# Tuning a minibinder against a bacterial Yx(FWY)xxD lipoprotein

A lysine stood out at this site, a long, positively charged side chain on a loop it shared with a phenylalanine and a valine. The target was a bacterial lipoprotein with a Yx(FWY)xxD motif, and the binder was a 65-residue, two-helix design. All structures and binding effects here were computed, and none was measured.

Target: MNWKLALNGAVAGAALLVAACGSYGTSAYGTSASPSSNGRYPGVTSSTAGTPAPPATATVSLRNTPLGQILVDGSGRTLYLFEADKANISNCYGDCASVWPPLIASSTPTGGGGINQSLLTTTTRKDGSLEVVYNGHPLYYFVSDKQAGDTTGQAISSFGADWYVISATGSKVDKG

Starting binder: DDEEKERRNRILILIIFILVDIFVRIRDFMYENREFFEENPRVKSFFERILRIIAKIIRKIAQQL

Backbone model:
């Protein structure tokens, strides 16, 4: 295949995926002709009978990076704290949550090796969803972190406060 | 003013999502055609540089929010 044609196809596909992004995280799927064909989307309850269960339990682990050992999710995706969040209260909504999506759990989160399980809790967001909290810090992703170990959100000032990766002890890592 | 800032922020967020989508599509394209890119390291390096530039632009835009 001519890679120039494949490159052009990738650009055209980008436009189509933007339209499909509107259904991201809002549907589940099934193998039947019933409404249970909601698809497999992160952040949506898709535990319909006969479908593969999505990850229902939020997992928090540690990953070695140039910033030290930092909190990541079960896929190795970097987690951040938002300095505007005080006392276990999540303050990132709307546009903020579009850029910094919260880590949502359906039940008690679990910690991998090195995680202090007693520091893992949840807080209820305004919409009733449960956000994972570590050492009093609600946890978020950054939209541009697309591979395990990405930390491109580190030390960004955005939405009125700073964002930092989190150490094993639950403190911000302020290594700019 | 506040209304102008809100319009600017919505435009910037839209740009971020477009850039993220482009980033993901380029990365997925490179994975789907990984044999070609491994056989052509100069082309692979060029695309990797494009991905790094996109990520840097997203970071700079996010800092304006």
């Amino acid at each position: 295949m001519n890679w120039k044609l494949a490159l052009n196809g990738a650009v055209a596909g980008a436009a189509l995926l933007v339209a499909a992004c509107g259904s991201y995280g809002t549907s589940a799927y099934g193998t039947s002709a019933s409404p249970s064909s909601n698809g497999r989307y992160p952040g949506v309850t898709s535990s319909t009978a006969g479908t593969p269960a999505p990850p229902a339990t939020a997992t928090v682990s540690l990953r070695n990076t140039p910033l030290g050992q930092i909190l990541v999710d079960g896929s190795g995706r970097t987690l951040y704290l938002f300095e505007a969040d005080k006392a276990n209260i999540s303050n990132c909504y709307g546009d903020c949550a579009s850029v910094w999506p919260p880590l949502i759990a359906s039940s008690t989160p679990t910690g991998g090796g090195g995680i202090n399980q007693s520091l893992l809790t949840t807080t209820t967001r305004k919409d009733g969803s449960l956000e994972v909290v570590y050492n009093g810090h609600p946890l978020y992703y950054f939209v541009s972190d697309k591979q395990a170990g990405d930390t491109t959100g580190q030390a960004i000032s955005s939405f009125g406060a700073d964002w930092y990766v989190i150490s094993a002890t639950g403190s911000k890592v302020d290594k700019g | 003013d506040d209304e102008e800032k809100e319009r600017r922020n919505r435009i910037l967020i839209l740009i971020i999502f477009i850039l993220v989508d482009i980033f993901v599509r380029i990365r997925d394209f490179m994975y789907e055609n990984r044999e070609f890119f491994e056989e052509n390291p100069r082309v692979k390096s060029f695309f990797e540089r494009i991905l790094r530039i996109i990520a840097k632009i997203i970071r700079k835009i996010a800092q304006q929010l």

Each mutant was built on the best design so far, the baseline, and compared with it.

## F17I

The F17I binder was predicted to grip the target less tightly. F17, on the binder's first helix, had rested against the target's helical S98. The mutant could not be placed reliably, perhaps because isoleucine lacks the ring's broad face.

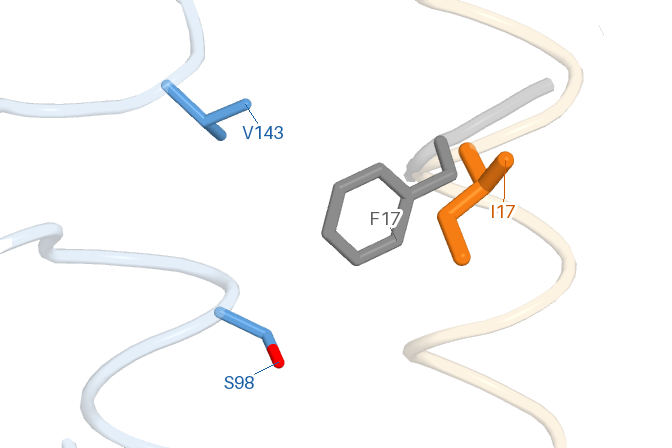
Binder mutation F17I near target S98 and V143, with the old side chain gray, the new one orange and target residues blue. Only one of the repeated predictions is pictured each time, with dashes for its possible hydrogen bonds; some don't hold up in repeat predictions, and the text doesn't count them.

## F17H

This mutant's predicted affinity sank below the baseline. Histidine restored a ring, though a smaller, polar one, and no dependable contact with target S98 emerged. Both substitutions suggested a preference for a large, nonpolar ring.

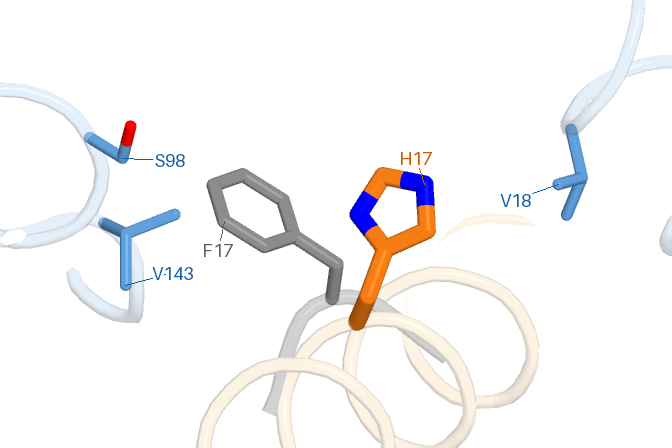
F17H with target V18, S98 and V143.

## V20E/A62P

V20E/A62P was expected to associate less readily, and its placement was uncertain. Binder V20 had touched target V143, while A62, on the second helix, met target F142 and I156 and made a backbone hydrogen bond to S158. Either charge beside a nonpolar residue or a helix-distorting proline could have been responsible.

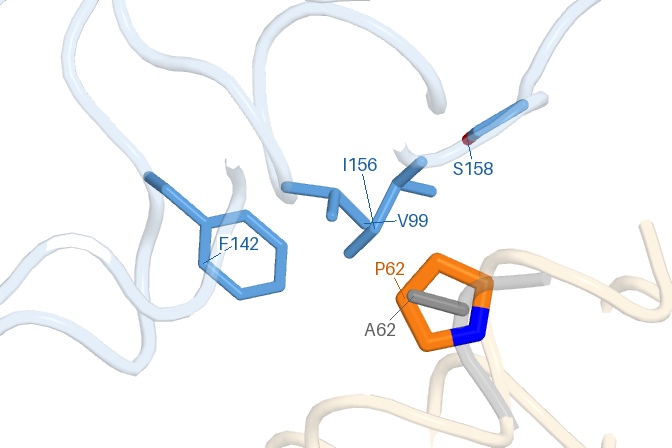
A62P with target F142, I156 and S158.

## F29D/I58V

This mutant was predicted to bind about as avidly as the baseline, which stayed in place. The binder shifted: position 29 traded packing on target L7 for a brush with A6, and position 58 went from resting on target S144 to grazing it and F142. Binder R27 gained packing against target K146, possibly compensating.

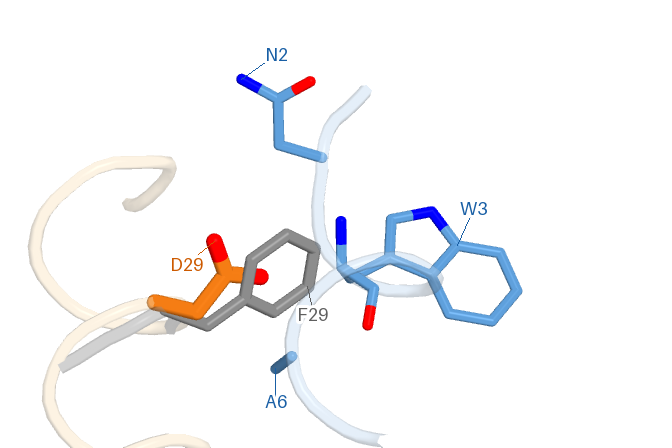
F29D with target N2, W3 and A6.

## D21Y

Applied to the baseline, D21Y disfavored modelled binding. Binder D21 had sat against V18 on a target helix. Tyrosine might seem a better partner for valine, but no clear binding mode emerged, perhaps for lack of room.

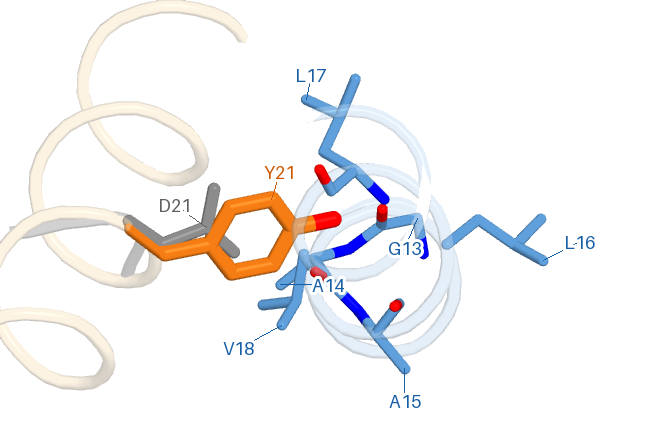
D21Y with target A14, L17 and V18.

## V20L

The V20L binder had a weaker predicted grip. Leucine kept the nonpolar character that had suited target V143, yet the complex was poorly defined. Its longer reach may have fitted badly in this baseline, though the contacts did not settle that.

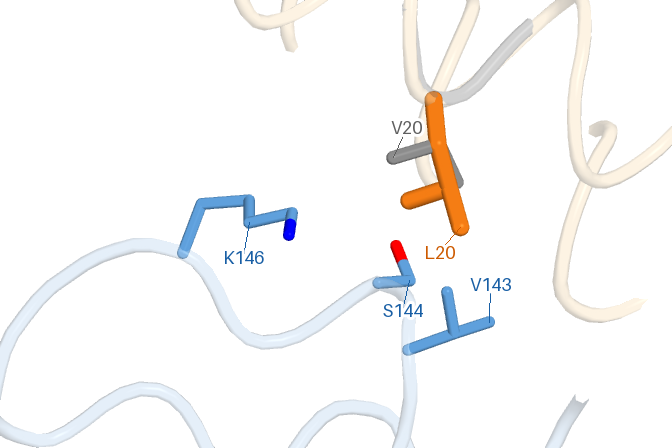
V20L with target V143, S144 and K146.

## I13Y/F29Y

Computed affinity fell below the baseline for I13Y/F29Y. Binder I13 had nestled against target D95 and V99, and F29 against target L7. Neither tyrosine found a trustworthy position; extra bulk at 13 or a hydroxyl at 29 could have interfered.

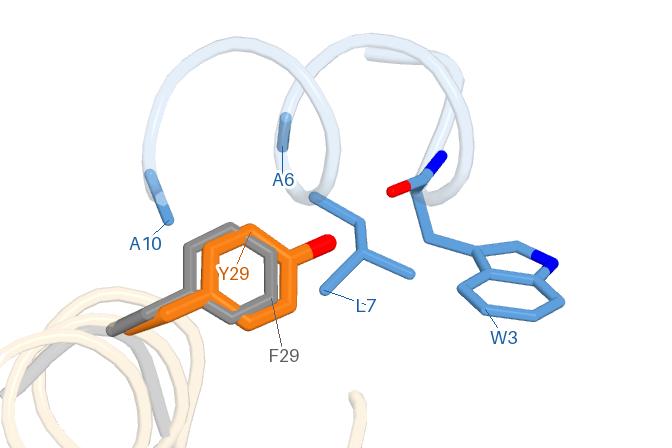
F29Y with target W3, A6, L7 and A10.

## R27D

R27D was predicted to associate less readily. Binder R27 had hydrogen-bonded to the backbone of target K146, a bond the short aspartate side chain could not donate. With no well-defined complex, nothing visibly replaced it.

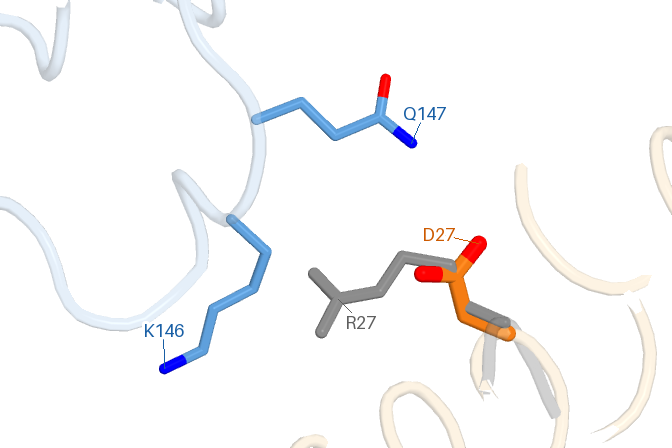
R27D with target K146 and Q147.

## R25I/L65K

This mutant was expected to bind less avidly, and its orientation was unresolved. Binder R25 had leaned on target L17, while the terminal L65 lay against target F159 and shared a backbone hydrogen bond with it. Lysine may have suited that ring poorly, but the two mutations could not be separated.

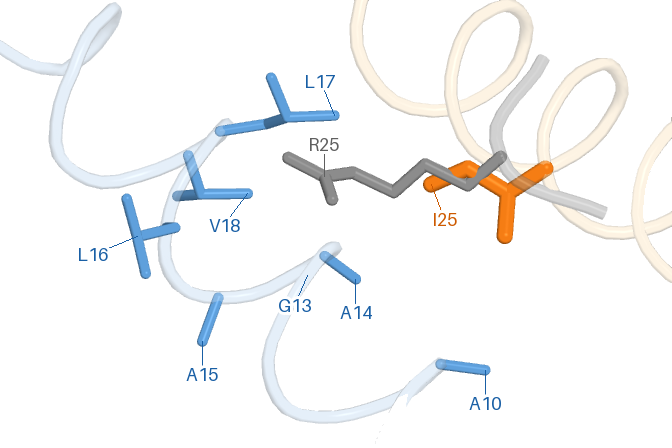
R25I with target A14, L17 and V18.

## R59M/L65V

R59M/L65V disfavored computed binding and left no convincing arrangement. Binder R59 had hydrogen-bonded to the backbone of target T152 and Q154 and lain along I156. Methionine cannot donate those bonds, and valine at 65 offered target F159 less surface, so either loss was plausible.

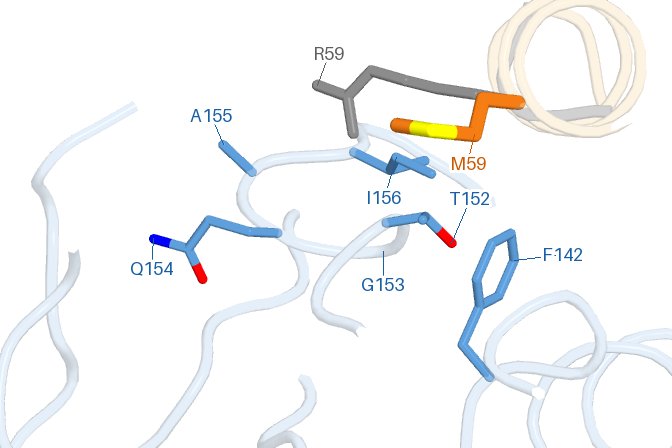
R59M with target T152, Q154 and I156.

## R27D/I58L

The R27D/I58L binder was predicted to hold on less tightly, though with some doubt. It again gave up the arginine's bond to target K146 and also reshaped the side chain beside target S144. Neither new residue could be located with confidence.

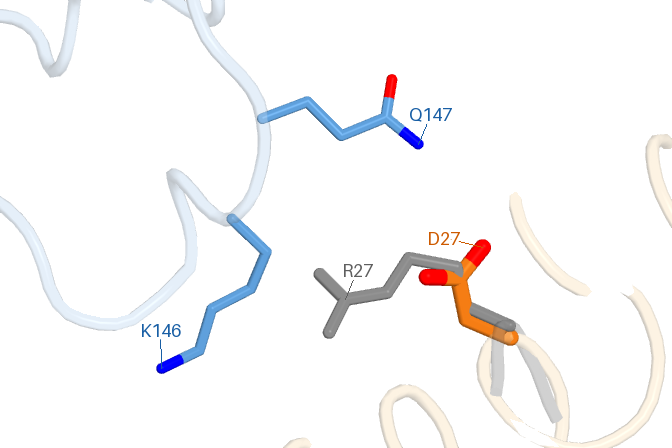
R27D with target K146 and Q147.

## V24D/R27D

Predicted affinity rose above the baseline, and both mutations were carried forward. Binder V24 had only packed against target K146, whereas D24 formed a salt bridge with it. D27 exchanged the old backbone bond for a salt bridge with target R40, another loop residue.

The binder also moved, gaining a backbone hydrogen bond from its A55 to target S144 and losing the contact between its I13 and target V99. R27D alone had fared worse on this same baseline, so D24 plausibly enabled an arrangement in which both acids had partners. V24D was never tried alone.

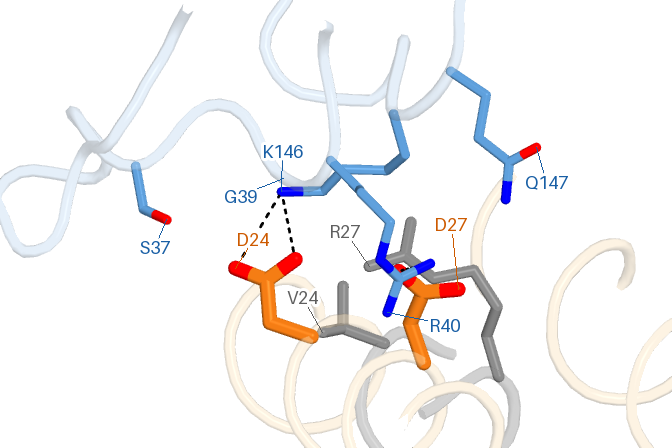
V24D/R27D with target R40, K146 and Q147.

## V20M/A62D

This mutant was predicted to associate far less readily, with no reliable placement. Binder V20 had contacted target V143, and A62 had met target F142 and hydrogen-bonded to S158. Aspartate may have been too large and charged for that spot, but methionine could have contributed too.

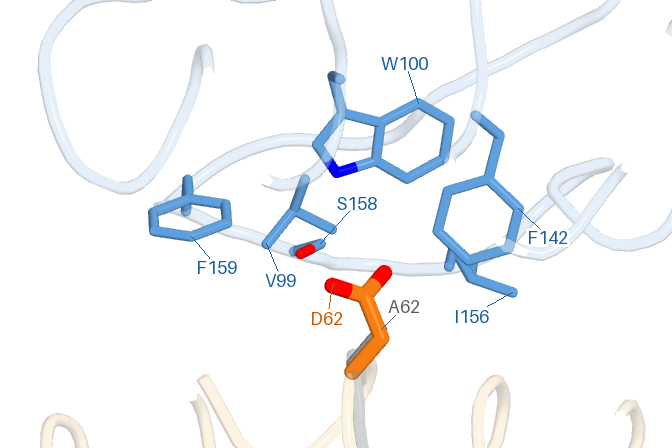
A62D with target F142, I156 and S158.

## N33L

N33L was expected to bind far less avidly. Binder N33, on the first helix, had no consistent target partner, and the mutant's position was uncertain. The contacts did not explain this result.

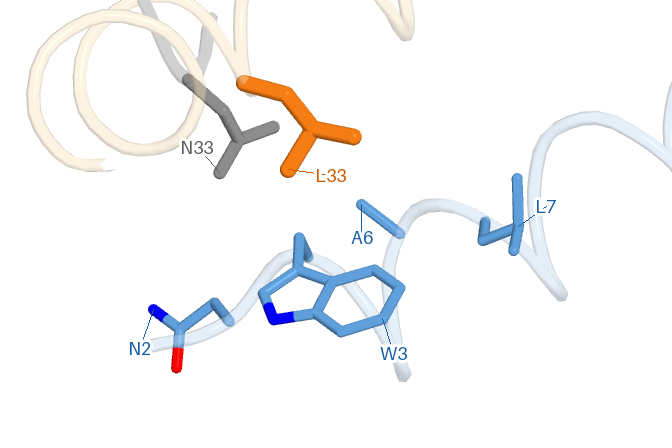
N33L with target W3, A6 and L7.

## F23Y

F23Y favored modelled binding and joined the baseline. The ring, on the binder's first helix, lay against target K146 both before and after, although the binder shifted. A hydroxyl may suit the surroundings of a charged lysine, but no new hydrogen bond appeared to account for the gain.

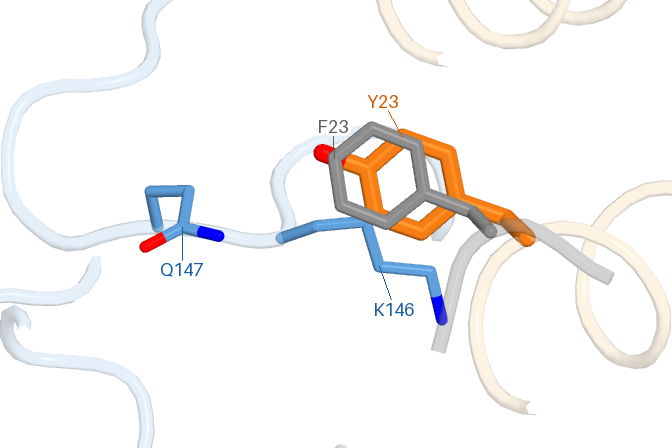
F23Y with target K146 and Q147.

## N33L/F47S

The predicted grip of N33L/F47S was far weaker, and the complex was ill-defined. Binder N33 had only skimmed target L5, and F47, on the second helix, had no regular target contact. Serine might have loosened the binder's own core, but N33L had already fared poorly alone on the previous baseline.

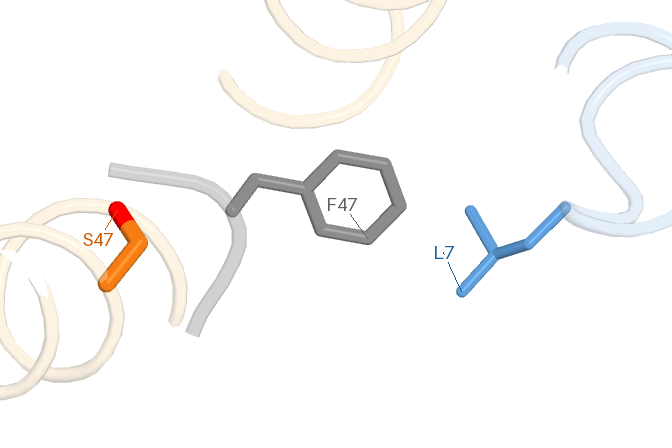
F47S with target L7.

## V20L/A55Q

Computed affinity rose far above the baseline, and both mutations were kept. Binder L20 covered target V143 and K146, as valine had in this baseline. On the second helix, A55 had offered only a backbone hydrogen bond to target S144. Q55 bonded to the backbone of S144 and to target D150, and rested on T152, its long amide side chain suiting this polar loop. The binder shifted, and its I13 regained target V99.

The new contacts made glutamine an attractive explanation. However, V20L had been tried alone only on the starting design, so neither mutation was isolated here.

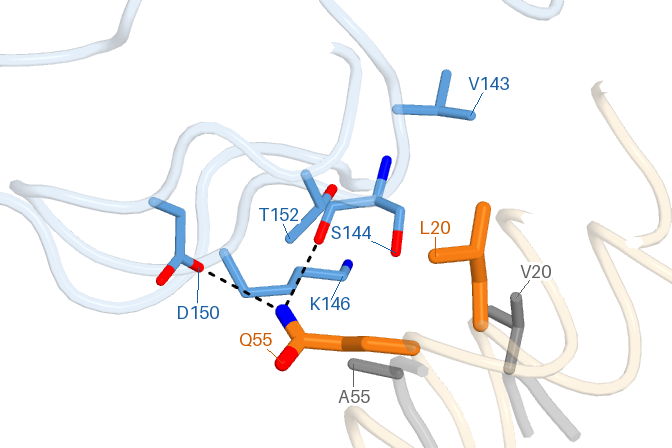
V20L/A55Q with target V143, S144, K146, D150 and T152.

## The final design

The best design overall carried V20L/F23Y/V24D/R27D/A55Q. It was predicted to bind far better than the start, with a confidently modelled interface.

Final binder: DDEEKERRNRILILIIFILLDIYDRIDDFMYENREFFEENPRVKSFFERILRIIQKIIRKIAQQL

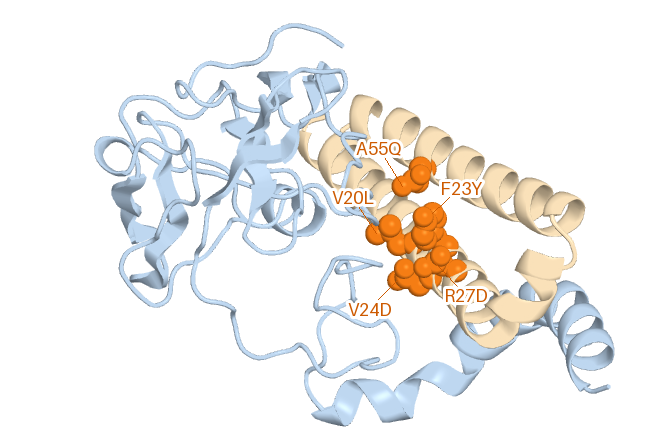
The whole final complex, target pale blue and binder pale orange, with side chains that differ from the start as orange spheres.

## What this target wanted from a binder

On the binder's first helix, the predictions favored acids facing the target's basic loop residues: D24 for K146, and D27 and D28 for R40. Nonpolar and aromatic side chains surrounded them, with binder L20 and Y23 against target K146 and Y31 against R40. Binder I13, I22 and F36 met the target's helices at V99, V18 and L7, respectively.

On the second helix, the predictions favored long hydrogen-bond donors, Q55 and R59, for the target's loop from S144 to Q154. The best design also kept binder I58 beside target S144, a small A62 against F142, Q63 on I156 and a nonpolar L65 on F159.

The predictions argued against isoleucine or histidine at binder position 17, tyrosine at 21 and leucine at 33. Pairs that altered binder I13, R59, A62 or L65 also fared worse, though individual blame remained unclear. R27D and V20L were disfavored alone on the starting design, so the predictions supported them only alongside their accompanying mutations.